# A nanobody against an antibiotic biosynthesis monooxygenase from Opitutae

The surface that this nanobody covers on its target, an antibiotic biosynthesis monooxygenase from Opitutae, is a helical stretch with an adjoining loop and strand. It mixes exposed nonpolar side chains with charged ones, many of them acidic.

Target sequence: MSHIVILEGSVPTDKLEACVELFAKNRLADTKTYDGCQSCLGAVNKSESVITLWTQWESAEHFDRYMEWRTERGDFAEVLSYFIGEPRITRSKLFFS

Starting nanobody: QVQLQESGGGLVQAGGSLRLSCAVSGSLLSLSLVGWYRQAPGKQREFVASITRRGRTNYRDSVKGRFTISRDNAKNTVYLQMNSLKPEDTAVYYCNAFRLGYGSGPAPKFYWGQGTQVTVSS

Residues are numbered sequentially along each chain, not by an antibody convention. All structures and effects on binding described here come from computation, not experiment.

At the start, the nanobody's CDR3 lays F98, L100, P108 and F110 across a patch that includes target M67, F76, L80 and I89, while CDR2 faces target E68 and E72. Each mutant is made from the best design so far, called the template, and compared with it. All substitutions are in the nanobody.

## 1. R56G

Predicted affinity for the R56G mutant stays about the same. In CDR2, R56 hydrogen-bonds to the backbone of target E72 and rests against R73. Glycine keeps neither contact, while CDR3's A107 settles against target R91. The arginine appears dispensable.

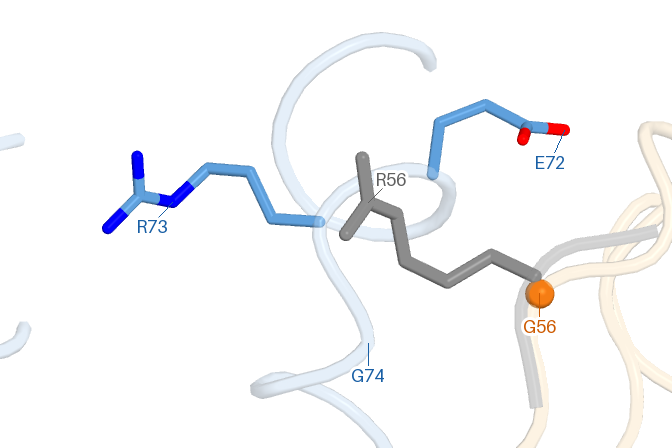
R56G near target E72, R73 and G74, with the old side chain gray, the new one orange and target residues blue. Dashes in these pictures mark polar contacts in a single prediction; some don't hold up in repeat predictions, and the text doesn't count them.

## 2. R54Y and N58G

This mutant is predicted to bind about as well as the template. Tyrosine at CDR2 position 54 still lies against target E72, but the hydrogen bonds to that glutamate from position 54's backbone and from T52 disappear. N58G removes only a glancing contact with target G74.

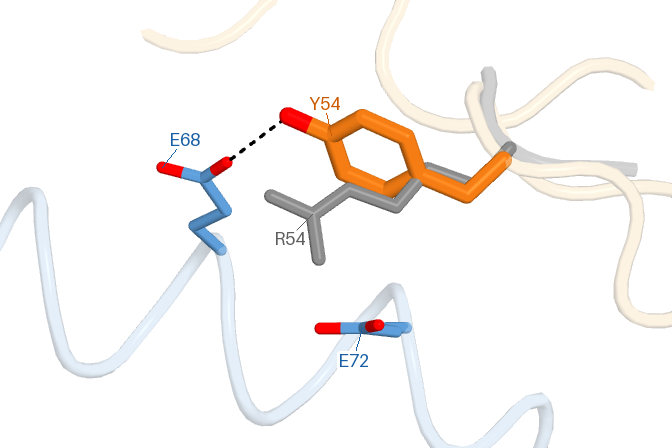
R54Y beside target E68 and E72.

## 3. N58L and F110V

Against the template, the computed binding of this mutant is roughly equivalent. Valine in CDR3 retains the phenylalanine's contacts with target L80 and P87 but loses E86 and I89. Leucine in CDR2 sits more fully on target G74, and framework W112 gains a hydrogen bond to the target's G85 backbone. Gains and losses may cancel.

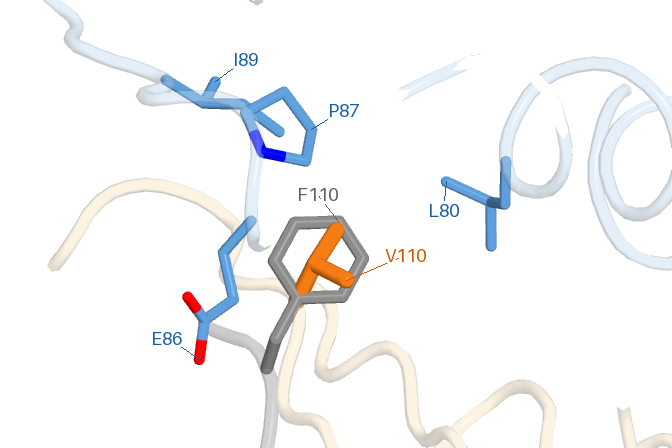
F110V with target L80, E86, P87 and I89.

## 4. T52K and S104G

Introduce T52K and S104G, and predicted binding declines sharply. In the template, T52 touches and hydrogen-bonds to target E72, while CDR3's S104 merely grazes target H3, A60 and R91. The mutant cannot be placed reliably on the target. A long lysine may fit poorly, or glycine may loosen the loop.

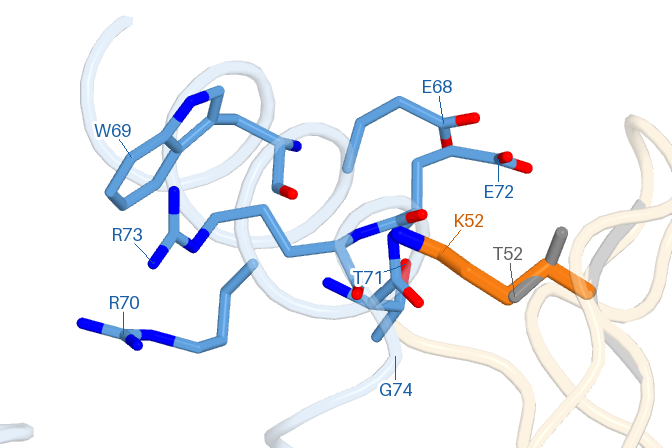
T52K laid onto the template's pose, beside target residues E68 through G74.

## 5. Y102E and F110K

This mutant is expected to associate far less readily than the template, and its position on the target is uncertain. Lysine puts a charge where F110 covers target L80, P87 and I89, a largely nonpolar site. Glutamate replaces a CDR3 tyrosine that brushes target D64, risking repulsion. Either could be responsible.

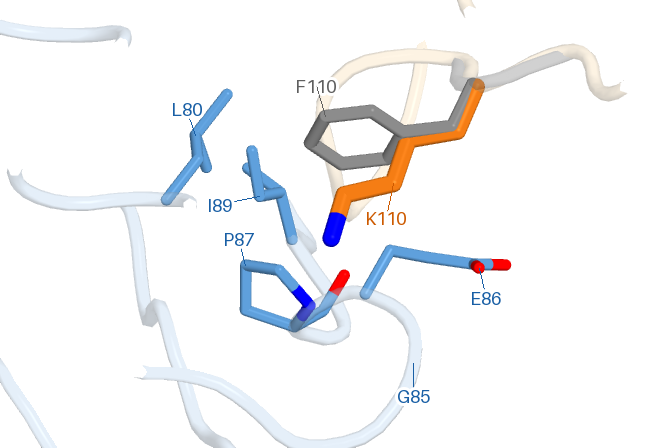
F110K laid onto the template's pose, with target L80, G85, E86, P87 and I89.

## 6. G103Y and P108I

Predicted affinity holds roughly steady with G103Y and P108I. Tyrosine forfeits the backbone hydrogen bonds that G103 makes to target D64 and R91, although nearby G101 picks one up to R91. Isoleucine extends the proline's contact with target I89 to M67 and F76, and this broader nonpolar cover may compensate.

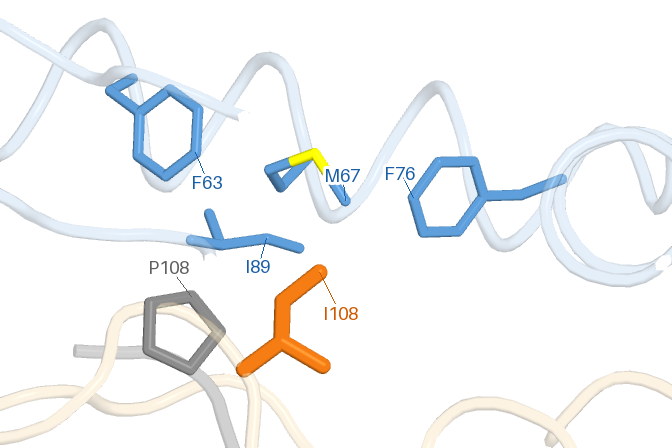
P108I with target F63, M67, F76 and I89.

## 7. S50R and G103S

The S50R/G103S mutant probably binds much worse, as computed. No dependable binding mode emerges. Arginine adds bulk and charge where CDR2's S50 skims target A77, and serine may disturb G103's backbone bonds. Since mutant 6 tolerates tyrosine at 103, the arginine is the likelier cause, though it is not tested alone.

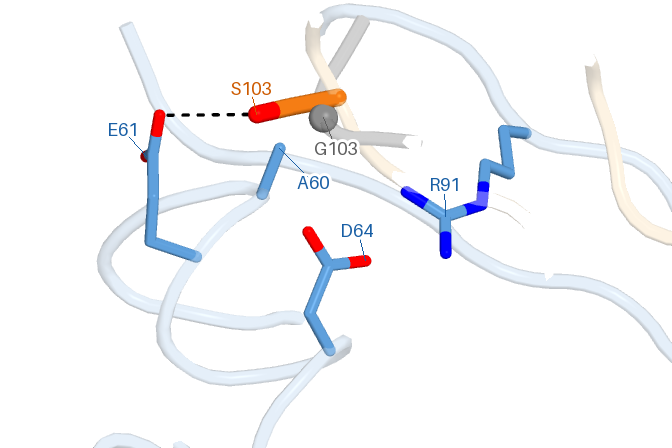
G103S with target A60, E61, D64 and R91.

## 8. T52R and R56Q

The computed binding of this mutant is worse than the template's. R52 hydrogen-bonds to the backbone of target T71 and E72, Q56 has no lasting contact, and P108 leaves target I89. Because R56 can be removed without evident cost, the larger residue at 52 is suspect, perhaps shifting CDR3 despite its own new bonds.

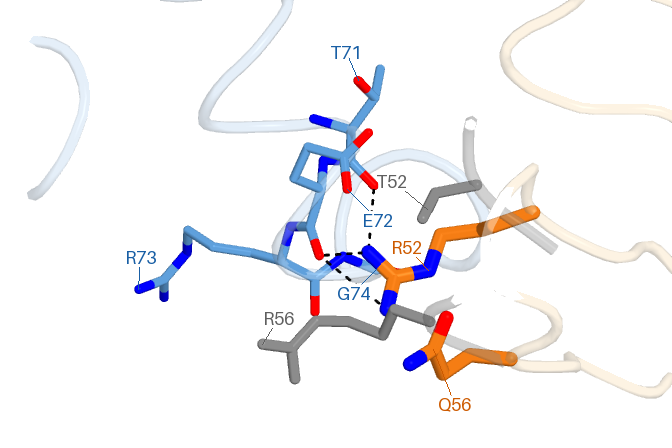
T52R and R56Q beside target T71, E72, R73 and G74.

## 9. S32T

Introduce S32T and there is essentially no shift in predicted binding. Threonine's extra methyl group turns a faint CDR1 contact with target T71 into a closer one. T52 also reaches T71, and G101 bonds to target R91, but these additions bring no clear benefit.

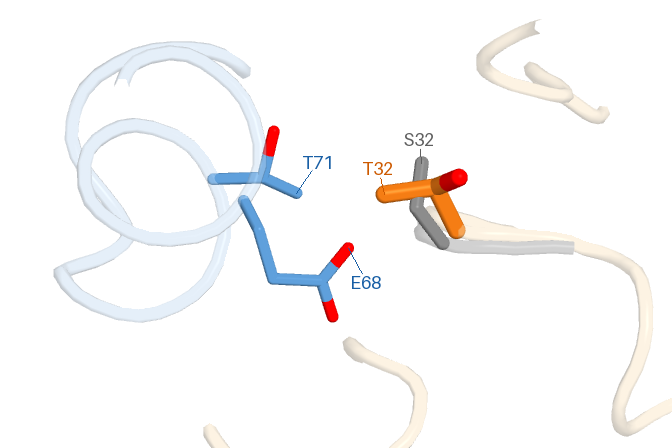
S32T near target E68 and T71.

## 10. R56D

The R56D mutant is modelled to associate about as readily as the template. Aspartate brings a negative charge close to target E72, and T52 loses its hydrogen bond there. However, R54 forms a salt bridge with the same glutamate, which may offset the repulsion.

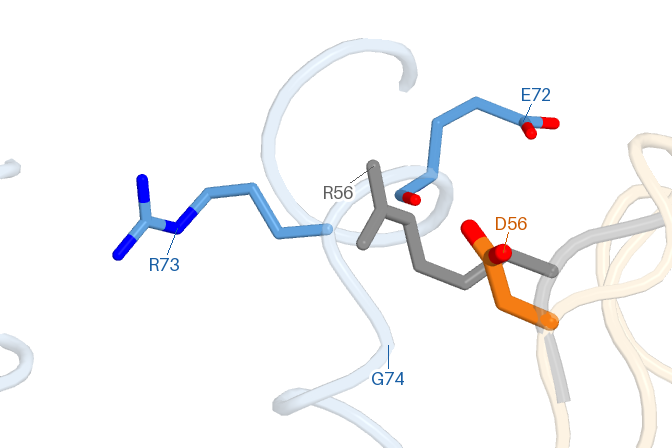
R56D near target E72, R73 and G74.

## 11. Y102H and P106R

Predicted affinity goes up with Y102H and P106R. Histidine, like the tyrosine, only brushes target D64. At 106, a marginal contact with target R91 becomes a backbone hydrogen bond. Proline lacks an amide hydrogen and restricts the chain, so replacing it may let CDR3 meet this strand better, although the two substitutions are not separated. Both are carried into the new template.

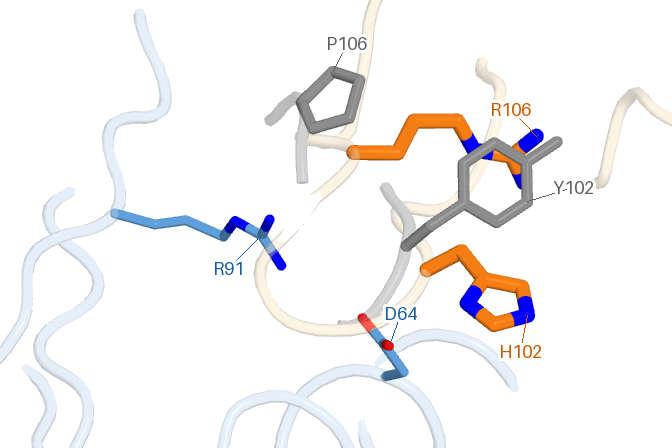
Y102H and P106R with target D64 and R91.

## 12. S32N

The S32N mutant is expected to bind about as well as the template. Asparagine, like serine, hardly reaches target T71. Together with S32T, this suggests that CDR1 position 32 accepts several small polar residues.

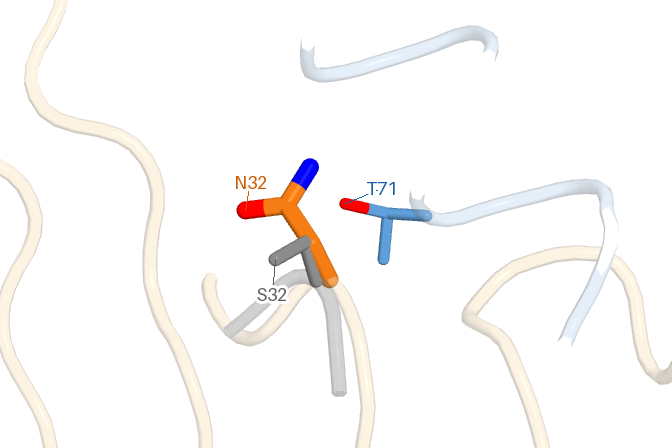
S32N beside target T71.

## 13. L33R and L100N

Set against the template, this mutant's computed binding is far worse. CDR1's L33 lies on target T71 and A77, which arginine only grazes. N100 still touches target M67 and hydrogen-bonds to E68, but G103 loses its bond to target R91. The new polar contact apparently cannot repay the loss of two leucines from the interface.

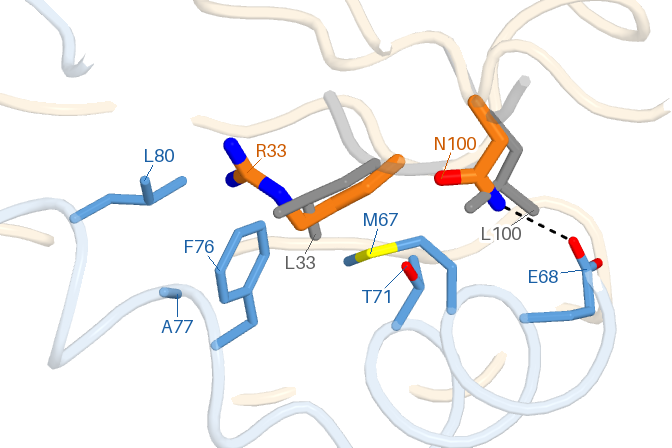
L33R and L100N with target M67, E68, T71, F76, A77 and L80.

## 14. A107G and F110P

Introduce A107G and F110P, and predicted binding falls steeply. The complex has no reliable arrangement. A107 only skirts target R91, whereas F110 spans target L80 to I89. Proline removes that aromatic cover and constrains the backbone, while glycine adds flexibility, so CDR3 may lose its shape.

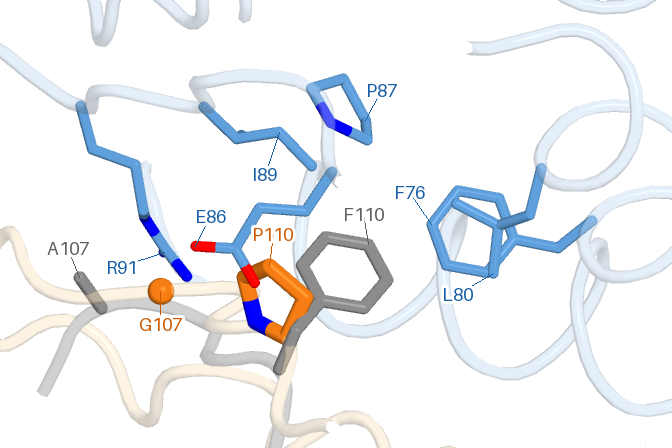
A107G and F110P with target F76, L80, E86, P87, I89 and R91.

## 15. N58V and S104E

This mutant is predicted to associate more readily than the template. Position 58 trades contact with target G74 for a nonpolar fit of valine against A77. E104 reaches farther than serine, lying against target H3 and forming a salt bridge with K93. Both changes suit their surroundings, either may supply the gain, and both enter the template.

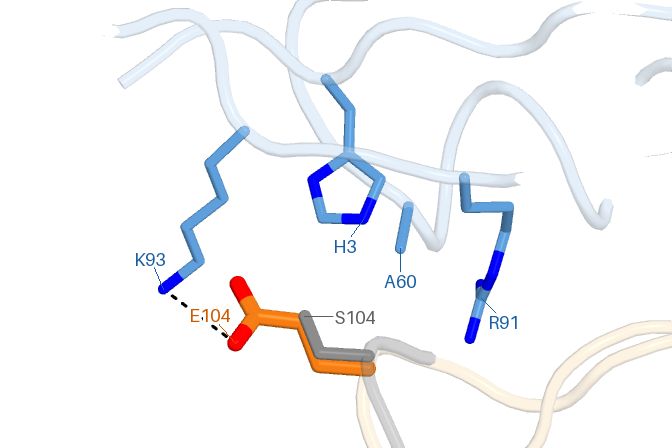
S104E with target H3, A60, R91 and K93.

## 16. R56V

Predicted affinity rises with R56V, which joins the template. Before the substitution, R56 rests on target R73 and G74 and bonds to the R73 backbone. Valine scarcely touches them, while framework Y37 gains contact with target G85. The contacts do not readily explain the improvement, and glycine and aspartate give none on the starting template.

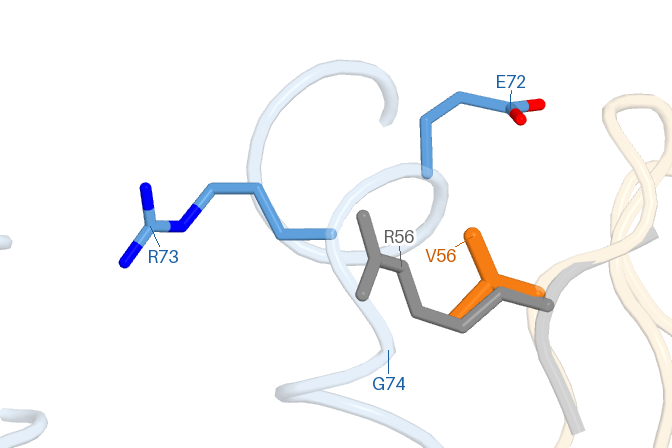
R56V near target E72, R73 and G74.

## 17. T52H

The T52H mutant is predicted to bind worse. Histidine keeps threonine's contact with target E72 and adds hydrogen bonds to E68 and T71. The framework contacts rearrange, however: Y37 moves from target G85 to A77 and L80, Q44 leaves I84, and F47 leaves S81. As with lysine and arginine, a larger side chain here may unseat the nanobody.

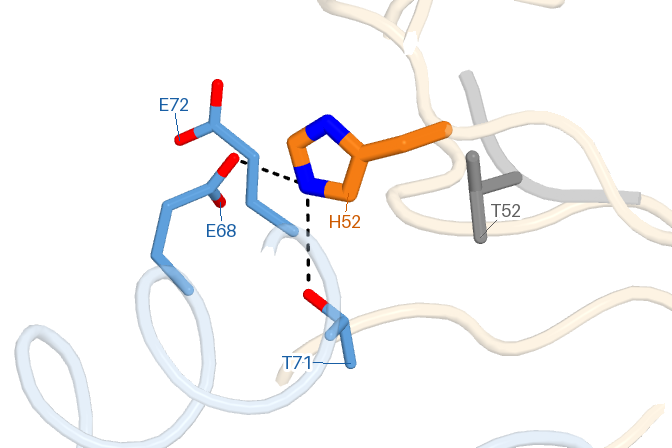
T52H with target E68, T71 and E72.

## 18. F98I and H102Y

Compared with the template, this mutant's modelled binding is far worse. F98 covers target M67, F76 and I89, whereas isoleucine only brushes L80. The restored Y102 lies against target D64 and hydrogen-bonds to E68, while R54 loses its salt bridge to target E72. Losing the aromatic ring is the likelier cause, though reversing Y102H may contribute.

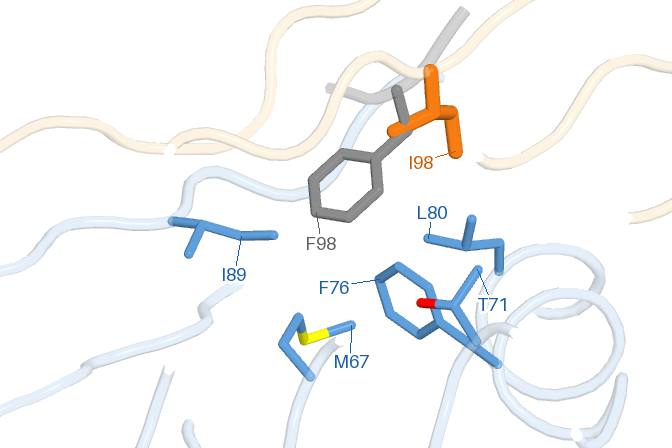
F98I with target M67, T71, F76, L80 and I89.

## The final design

The best design is mutant 16, carrying R56V, N58V, Y102H, S104E and P106R. Its predicted binding is far better than that of the starting nanobody, and its interface is modelled with confidence.

Final nanobody: QVQLQESGGGLVQAGGSLRLSCAVSGSLLSLSLVGWYRQAPGKQREFVASITRRGVTVYRDSVKGRFTISRDNAKNTVYLQMNSLKPEDTAVYYCNAFRLGHGEGRAPKFYWGQGTQVTVSS

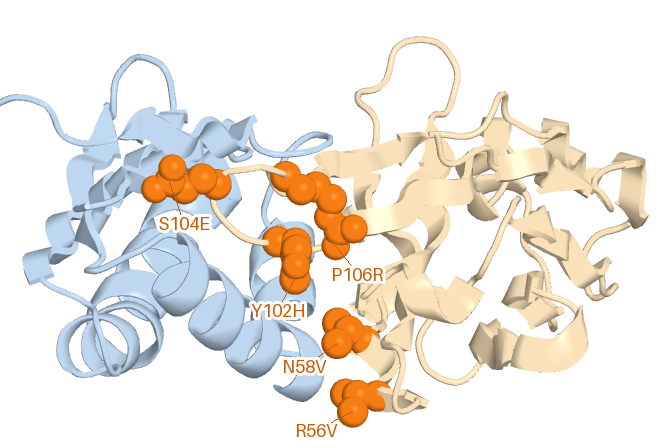
The final complex, with the target pale blue, the nanobody pale orange and side chains that differ from the start as orange spheres.

## What this target wants

The predictions favor nonpolar cover over the target's M67, F76, A77, L80, P87 and I89. In the nanobody this comes chiefly from phenylalanines at 98 and 110 and leucines at 33 and 100. Valine is tolerated at 110, though the evidence at all four positions comes from paired substitutions.

Around this core, the favored design matches charges. Nanobody R53 and R54 meet the acidic helix at target E68 and E72, although 54 also accepts tyrosine, and E104 pairs with target K93. The CDR3 backbone at 103 and 106 hydrogen-bonds to target R91. In CDR2, the predictions favor a small threonine at 52 and valines at 56 and 58.

They disfavor bulk at 52, charged or polar replacements in the nonpolar core, proline at 110 and a smaller side chain at 98. Extra hydrogen bonds bring no predicted benefit when they come at the expense of the surrounding fit.